# Minibinder interface with a pyridoxamine 5'-phosphate oxidase N-terminal domain-containing protein

The target is a bacterial pyridoxamine 5'-phosphate oxidase N-terminal domain-containing protein.

Target sequence: MDNKDKEKLEKFLNANNLMTLATANPKPWVATVYYAFDKGFNLYFVSSPNSKHSHDIEKNKNVAIAIYDSHTKNSESKTGLQLQGVASRIKGWDMTTKMLKIWHKSAPGMEDIVNIKNMKAKVISSRVYKITPTIIKFFNQDLYGEEGYRVFKL

Starting binder sequence: MKSYEEIRDETEDELESVLDRIADLFEEFIYLKKNGKPDEEINKVKEKLDKNFDRAIELMRILKNDHPEAGVPQEDIELLKKMQKDIQSQ

Co-folded model of the target and the binder:
Amino acid sequence: MDNKDKEKLEKFLNANNLMTLATANPKPWVATVYYAFDKGFNLYFVSSPNSKHSHDIEKNKNVAIAIYDSHTKNSESKTGLQLQGVASRIKGWDMTTKMLKIWHKSAPGMEDIVNIKNMKAKVISSRVYKITPTIIKFFNQDLYGEEGYRVFKL
Amino acid sequence: MKSYEEIRDETEDELESVLDRIADLFEEFIYLKKNGKPDEEINKVKEKLDKNFDRAIELMRILKNDHPEAGVPQEDIELLKKMQKDIQSQ
């Protein structure tokens, strides 16, 4: 992944707040979650321990991710992400730092819908997962032209 | 005399505690702002947030400098600084 690819992927991830997480154990499931990312393009999300996707991950750490802005107009350049990765639970101060990162990244969209109860539940009983990507398929019509995407193996 | 491992673990434990307190205080900050509470009440919470952000940043620097295996990335320190600045500008 060259510097132009990294820059455009970072810009895309910053511009979006929600990802679709696909899990399986063995039947597939999907959940929509807020996320943050790091310079290595690891993804982070918060989950209730009782959620279907949390149970799935504990049995099968292989996950897939899709990110796309469903409000993108047909006249606009298309960008999107499809990703395979491995989910691992993080703990301690690293967990809380990533919860805060997700919160801060999504704050403009969360001011009107912030539920004090949900935020406390995140701190007290939440799980935070790190997804280490193994394959990234990045769609960017401006960057990749007619082909429209590039595949990165990590 | 505390061991290297004891000092590291205590620093990580305090960092976890301070970050948890930041999360609680930010929740309170959002509540007060959303419900139009007086500026003086909001400013008291902002002051507590500022102190706790200062402490969390200090603890992360200690871990990064003295206990590099803790794996504190510089970008997490910059995140806390940015959050602190953004909250104080509100």

All structures and binding changes here are computed predictions, not experimental observations.

## Helix 1 and the target's tryptophans

The first design changes binder glutamate 16 to aspartate and glutamate 27 to leucine, and is classed as strongly reducing predicted affinity. Asp16 gains a salt bridge to target Arg89 and a hydrogen bond to the target's Trp93 backbone, while Leu27 meets target Lys117. However, the binder shifts: its Met60 leaves target Trp93, and its Asp20 trades a hydrogen bond with target Thr96 for a salt bridge with target Lys120. The starting sequence remains the working design, which only a predicted improvement replaces.

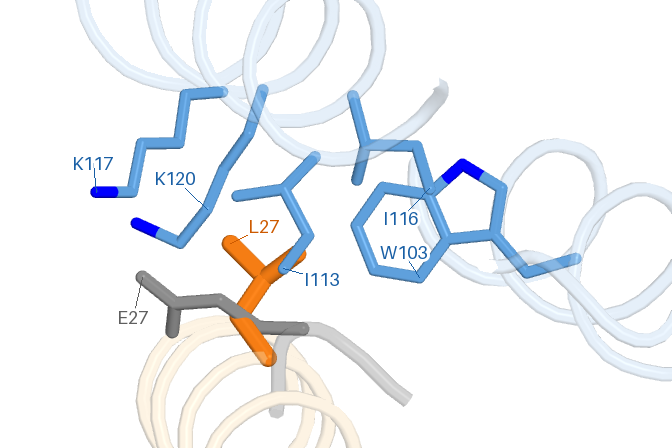
Glutamate 27 to leucine near target Trp103, Lys117 and Lys120, with the old side chain gray, the new one orange and target residues blue. Here and below, any dashes link polar atoms that lie close in one sampled model; a bond that most other predictions lack is treated as absent in the text.

With alanine 23 to valine and phenylalanine 26 to isoleucine, modelled binding drops sharply. Val23 rests against target Leu100, which alanine only grazes, and Ile26 keeps the contact with target Trp103. Yet the binder moves, pulling its Glu75 away from target Asp38 and Lys39. A local gain in packing seems to cost contacts farther away.

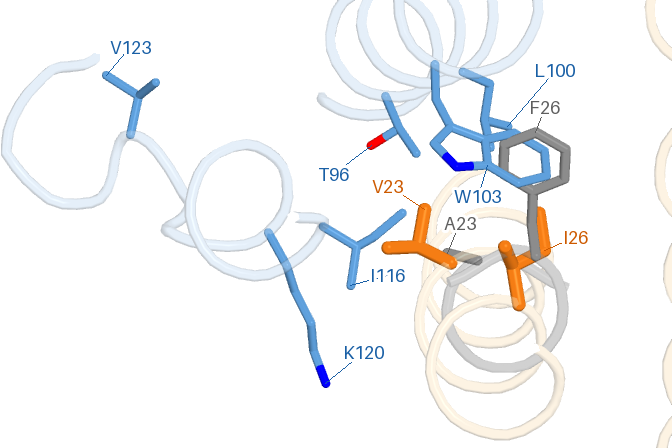
Alanine 23 to valine and phenylalanine 26 to isoleucine, with target Leu100 and Trp103.

## Helix 3 and its partners on helix 1

For glutamate 16 to glutamine with glutamate 75 to histidine, the predicted binding is much weaker than the working design's. No reliable arrangement of the complex emerges. Binder Glu75, on helix 3, normally forms a salt bridge with target Lys101 and a hydrogen bond to the target's Lys39 backbone. Histidine lacks the negative charge, a plausible cause, though the edits are not separated.

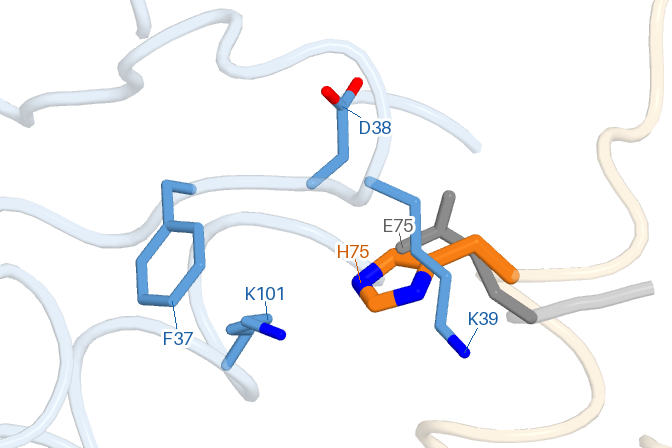
Glutamate 75 to histidine, with target Asp38, Lys39 and Lys101.

Leucine 15 to glutamine with methionine 83 to valine greatly weakens computed binding, and the binder's placement becomes uncertain. Binder Leu15 ordinarily lies against target Trp93, and binder Met83 against target Leu100 and His104. One edit makes a greasy contact polar and the other shortens its side chain, so either could be responsible.

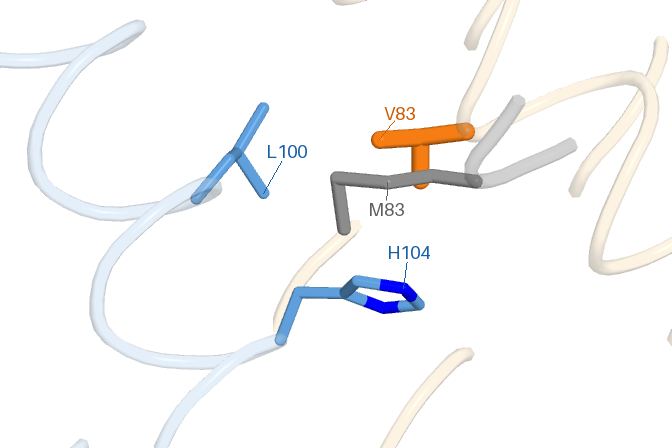
Methionine 83 to valine, with target Leu100 and His104.

## Along the face of helix 1

The design with glutamate 16 to aspartate and aspartate 24 to isoleucine has a tighter predicted grip than before. The shorter Asp16 stays against target Gly92 and Trp93 and adds a hydrogen bond to the latter's backbone. Position 24 has no lasting target contact before or after, but binder Ile30 now reaches target Ile116, and binder Gln90 reaches target Met110. Both edits enter the working design. Since the first design also has Asp16, its loss probably owes more to Leu27.

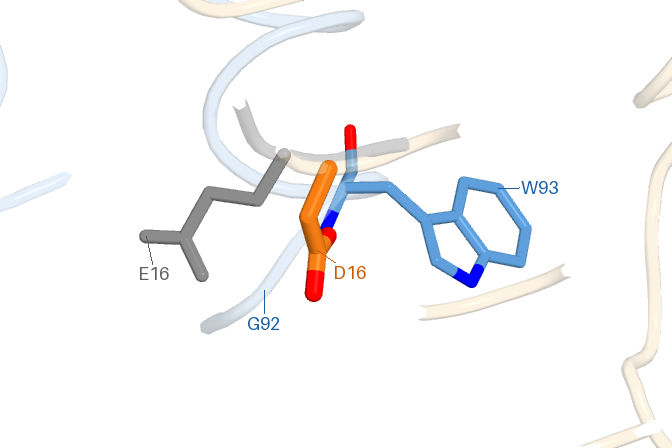
Glutamate 16 to aspartate, with target Gly92 and Trp93.

When aspartate 16 to asparagine and phenylalanine 26 to proline are introduced, the modelled complex is about as tight as before. Asn16 keeps the backbone hydrogen bond, which needs no charge. Pro26 gives up target Trp103 but touches target Met110 and Ile113. Proline usually strains a helix, and the contacts do not fully explain this tolerance. Neither edit is kept.

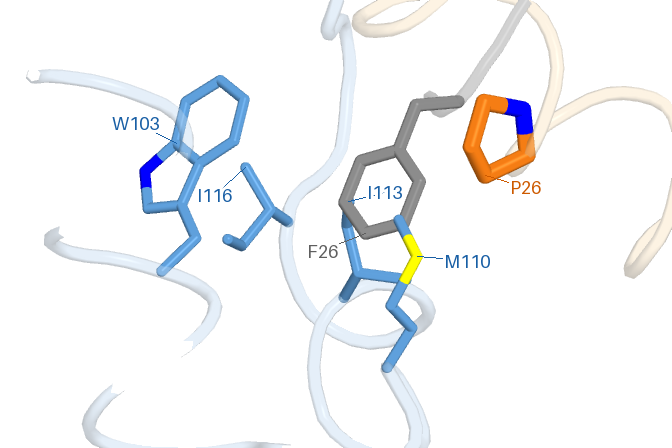
Phenylalanine 26 to proline, with target Trp103, Met110 and Ile113.

## The target helix from Trp93 to His104

Leucine 15 to alanine with leucine 79 to isoleucine falls among the designs that strongly reduce predicted affinity, with no dependable binding geometry. Alanine removes most of the side chain that covers target Trp93. Isoleucine branches nearer the backbone than leucine and may fit less well against target Lys101.

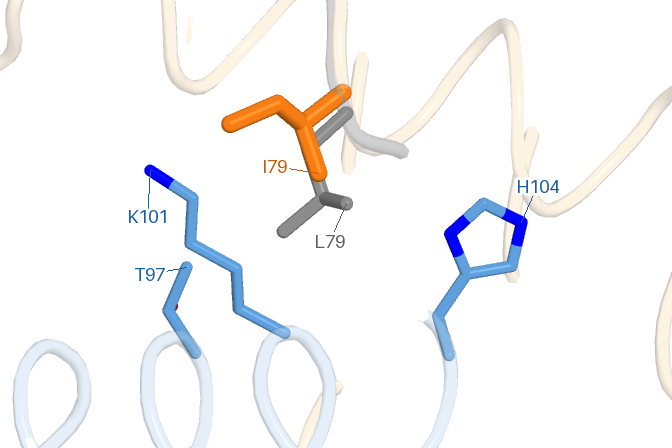
Leucine 79 to isoleucine, laid onto the earlier design's pose, with target Thr97, Lys101 and His104.

On trying leucine 19 to alanine and glutamate 75 to lysine, binding falls steeply in the model, which cannot place the binder with confidence. Binder Leu19 normally bridges target Trp93 and Thr96, and alanine would leave a gap. Lys75 would put a positive charge beside target Lys101, turning attraction into likely repulsion.

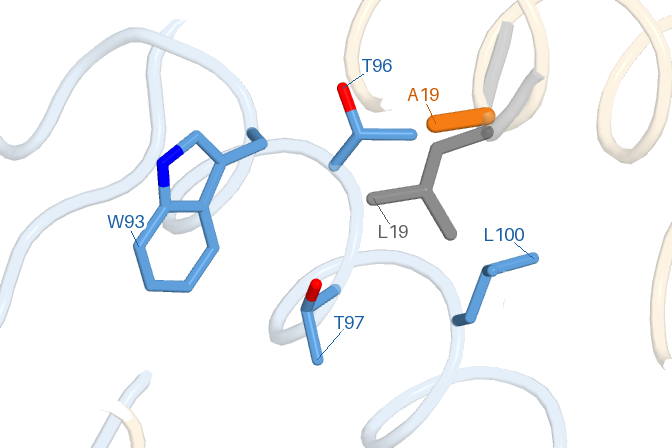
Leucine 19 to alanine, laid onto the earlier design's pose, with target Trp93, Thr96 and Leu100.

For aspartate 16 to glutamate with aspartate 20 to glycine, the prediction is far weaker binding and an unresolved pose. Glycine cannot supply binder Asp20's hydrogen bond to target Thr96 or its contact with target Val123, and it tends to loosen helices. The starting design docks with Glu16, which makes Gly20 the likelier cause.

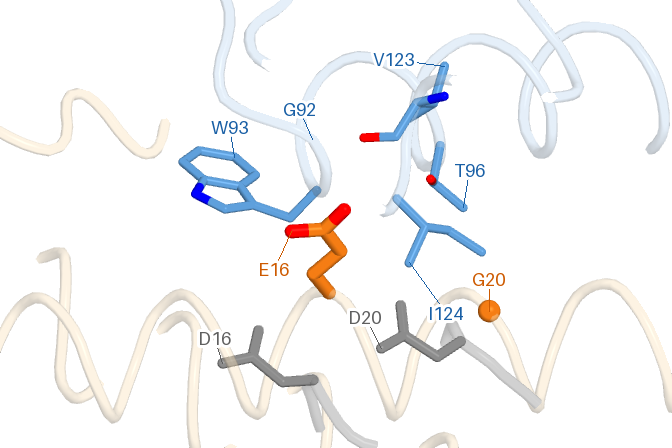
Aspartate 16 to glutamate and aspartate 20 to glycine, with target Trp93, Thr96 and Val123.

## The hydrophobic patch and the helical contacts beside it

Phenylalanine 26 to leucine with isoleucine 30 to tyrosine weakens predicted binding. Leu26 only brushes target Leu100 and Trp103, losing phenylalanine's contact with target Met110. Tyr30 lies against target Trp103 instead of target Ile113 and Ile116, and binder Gln90 also leaves target Met110. The new aromatic contact apparently does not make up for uncovering this nonpolar patch.

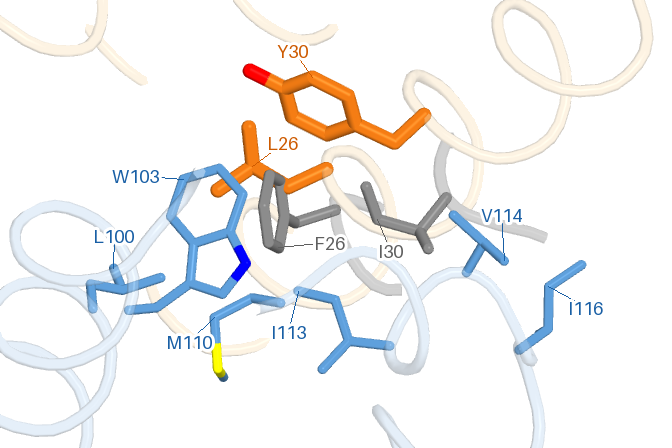
Phenylalanine 26 to leucine and isoleucine 30 to tyrosine, with target Trp103, Met110, Ile113 and Ile116.

With leucine 19 to tyrosine and lysine 34 to glutamine, the expected grip is much looser, and no convincing complex forms. Binder Lys34 makes only a glancing contact with target Val114, so suspicion falls on Tyr19. Its ring may be too bulky for the space by target Trp93 and Thr96.

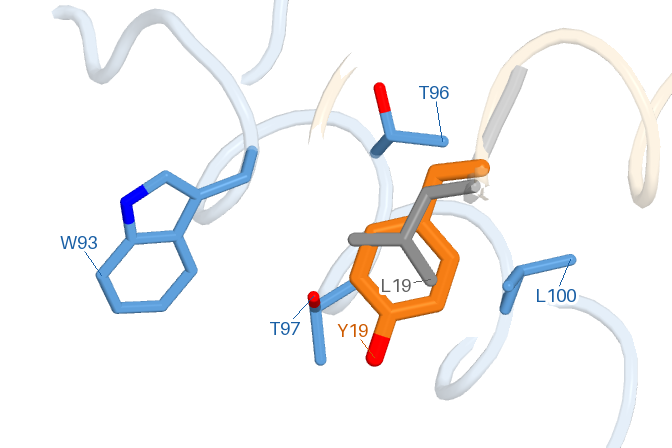
Leucine 19 to tyrosine, laid onto the earlier design's pose, with target Trp93, Thr96 and Thr97.

Once isoleucine 30 to glutamine and aspartate 86 to glutamine are introduced, the computed complex is far weaker and its geometry unreliable. Gln30 would bring a polar amide to target Ile113 and Ile116. Gln86 is longer than aspartate and uncharged, which may upset the hydrogen bond to target His104.

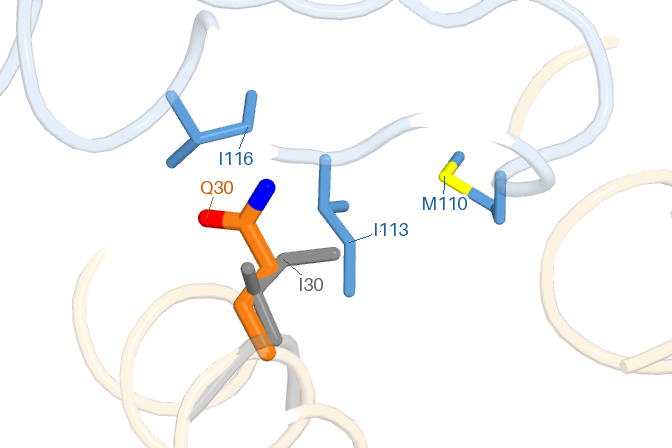
Isoleucine 30 to glutamine, laid onto the earlier design's pose, with target Met110, Ile113 and Ile116.

## Polar contacts and the loop before helix 3

Glutamate 75 to tryptophan with aspartate 86 to tyrosine is classed as a large loss of predicted affinity, without a trustworthy pose. Bulky rings replace the acids that engage target Lys101 and His104. Histidine, lysine and tryptophan at binder position 75 all accompany large losses, suggesting that the acid matters, although each comes with a second edit.

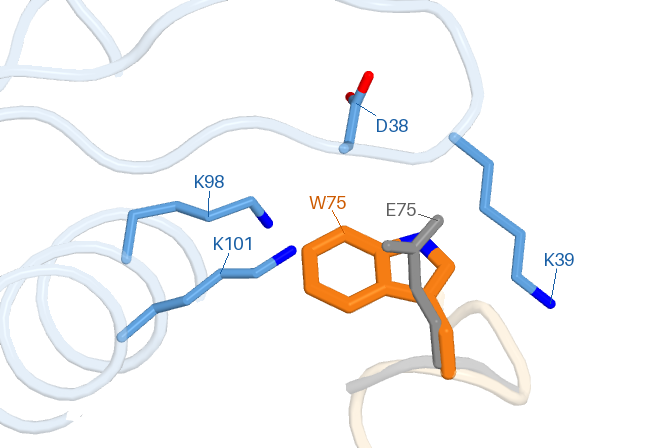
Glutamate 75 to tryptophan, laid onto the earlier design's pose, with target Asp38, Lys39 and Lys101.

With aspartate 20 to arginine and valine 72 to proline, modelled binding rises. The long Arg20 side chain stays against target Val123 and hydrogen-bonds to its backbone. Binder Asp16 switches its hydrogen bond from the target's Trp93 backbone to target Thr96, taking over Asp20's former role. Pro72 keeps valine's contact with target Trp93 and may stiffen the binder's loop. Binder Ile24 also gains target Lys120, and binder Phe26 gains target Ile116. Both edits join the working design, and their shares of the gain are unknown.

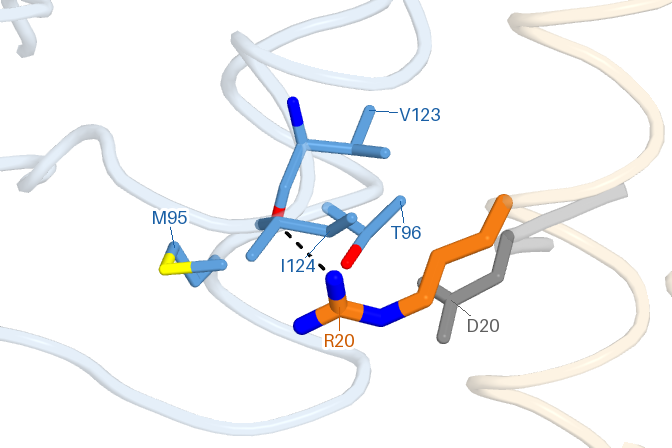
Aspartate 20 to arginine, with target Thr96, Val123 and Ile124.

## The central helix contact and its margins

For leucine 19 to methionine with leucine 79 to tyrosine, predicted binding is greatly weakened relative to the working design. Tyr79 keeps target Lys101 and adds a hydrogen bond to target His104, but Met19 slips from target Trp93 toward Thr97. The binder shifts, and its Asp16 loses both target Trp93 and Thr96. The added bond seems a poor exchange for that seating.

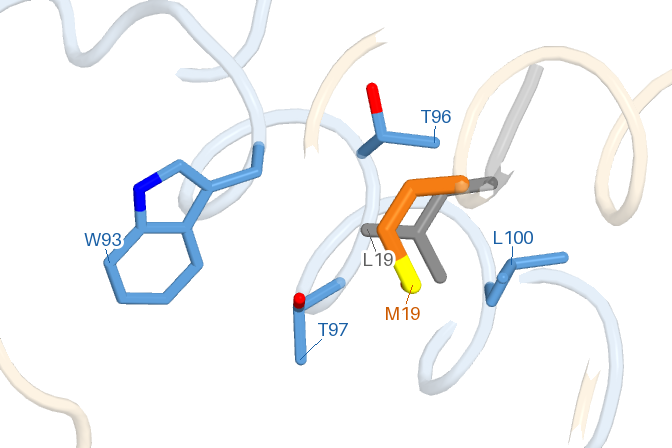
Leucine 19 to methionine, with target Trp93, Thr96 and Thr97.

Alanine 23 to glutamate with aspartate 76 to glutamate sharply weakens computed binding and leaves the docking in doubt. Glu23 would push a charge toward target Leu100, Trp103, Met119 and Val123, a nonpolar surface that alanine just skims. Binder Asp76 forms a salt bridge with target Lys98 while sitting close to target Asp94, so a longer acid could disturb that balance.

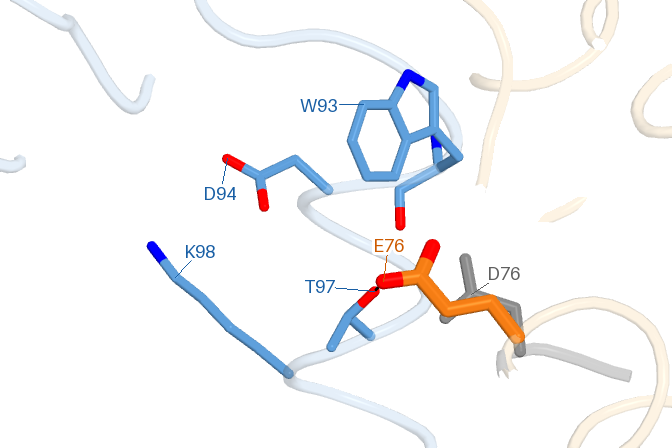
Aspartate 76 to glutamate, with target Asp94, Thr97 and Lys98.

The design with isoleucine 24 to threonine and phenylalanine 26 to arginine is predicted to hold the target far more loosely. Thr24 keeps little of the contact with target Lys120. Arg26 hydrogen-bonds to the target's Trp103 backbone but abandons target Met110, Ile113 and Ile116. Binder Glu27 also loses its hold on the target's loop from Ile116 to Asn118. A charged residue appears poorly suited to covering this patch.

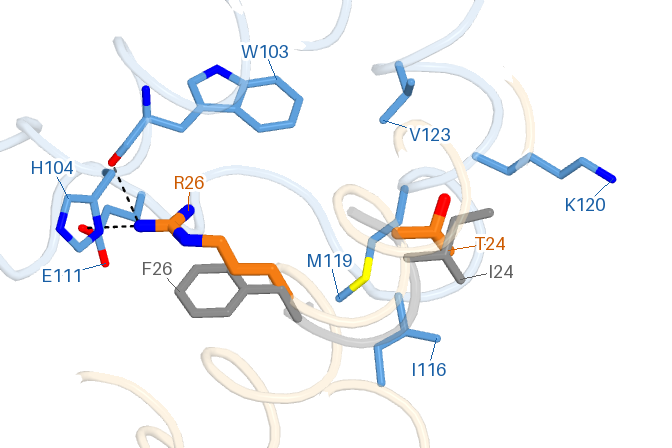
Isoleucine 24 to threonine and phenylalanine 26 to arginine, with target Trp103, Ile116 and Lys120.

When aspartate 16 to leucine and isoleucine 87 to glutamine are introduced, the modelled complex is essentially no different in strength. Leu16 stays against target Gly92 and Trp93 without the hydrogen bond to target Thr96. Gln87 leaves target Met110, and binder Phe26 loses target Ile113 and Ile116. The contacts do not explain why these losses cost so little. Neither edit is kept.

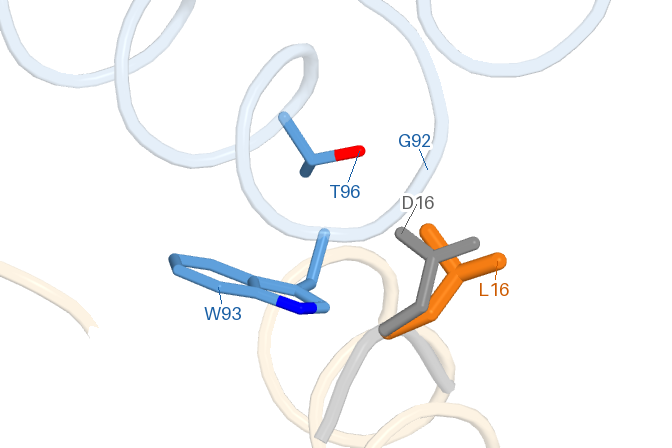
Aspartate 16 to leucine, with target Gly92, Trp93 and Thr96.

## The whole interface

The best design carries glutamate 16 to aspartate, aspartate 20 to arginine, aspartate 24 to isoleucine and valine 72 to proline. It has a confidently modelled interface and is predicted to bind far better than the start.

Final binder sequence: MKSYEEIRDETEDELDSVLRRIAILFEEFIYLKKNGKPDEEINKVKEKLDKNFDRAIELMRILKNDHPEAGPPQEDIELLKKMQKDIQSQ

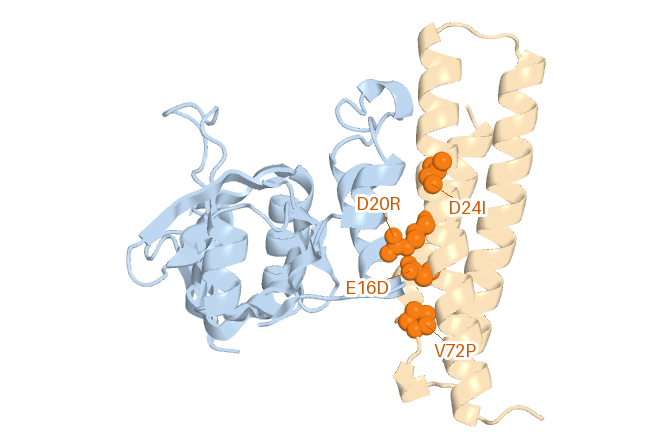
The whole final complex, with the target pale blue, the binder pale orange and the side chains that differ from the start as orange spheres.

Because all edits come in pairs, preferences at single positions are inferences. The predictions favor nonpolar cover for target Trp93, from binder Leu15, Leu19, Met60, Leu63 and Pro72, and for target Leu100, from binder Ile22 and Met83. Smaller or polar replacements at position 15, and every replacement tried at 19, accompany large losses. Binder position 23 does best as a small alanine.

They also favor acids on binder helix 3: Glu75 for target Lys101, Asp76 for target Lys98 and Asp86 for target His104, with Leu79 alongside. The target's Met110 and Ile116 patch suits binder Phe26 and Ile30, although proline is tolerated at 26. At the margins, the favored binder has Arg20 reaching the target's Val123 backbone, Ile24 against target Lys120, and Glu27 bonding to the target's Asn118 and Met119 backbone. Binder position 16 is more forgiving, accepting aspartate, asparagine or leucine.

The predictions argue against removing the helix 3 acids, placing polar or charged side chains on the nonpolar surfaces, and gaining a local contact at the price of shifting the binder's seat on the target.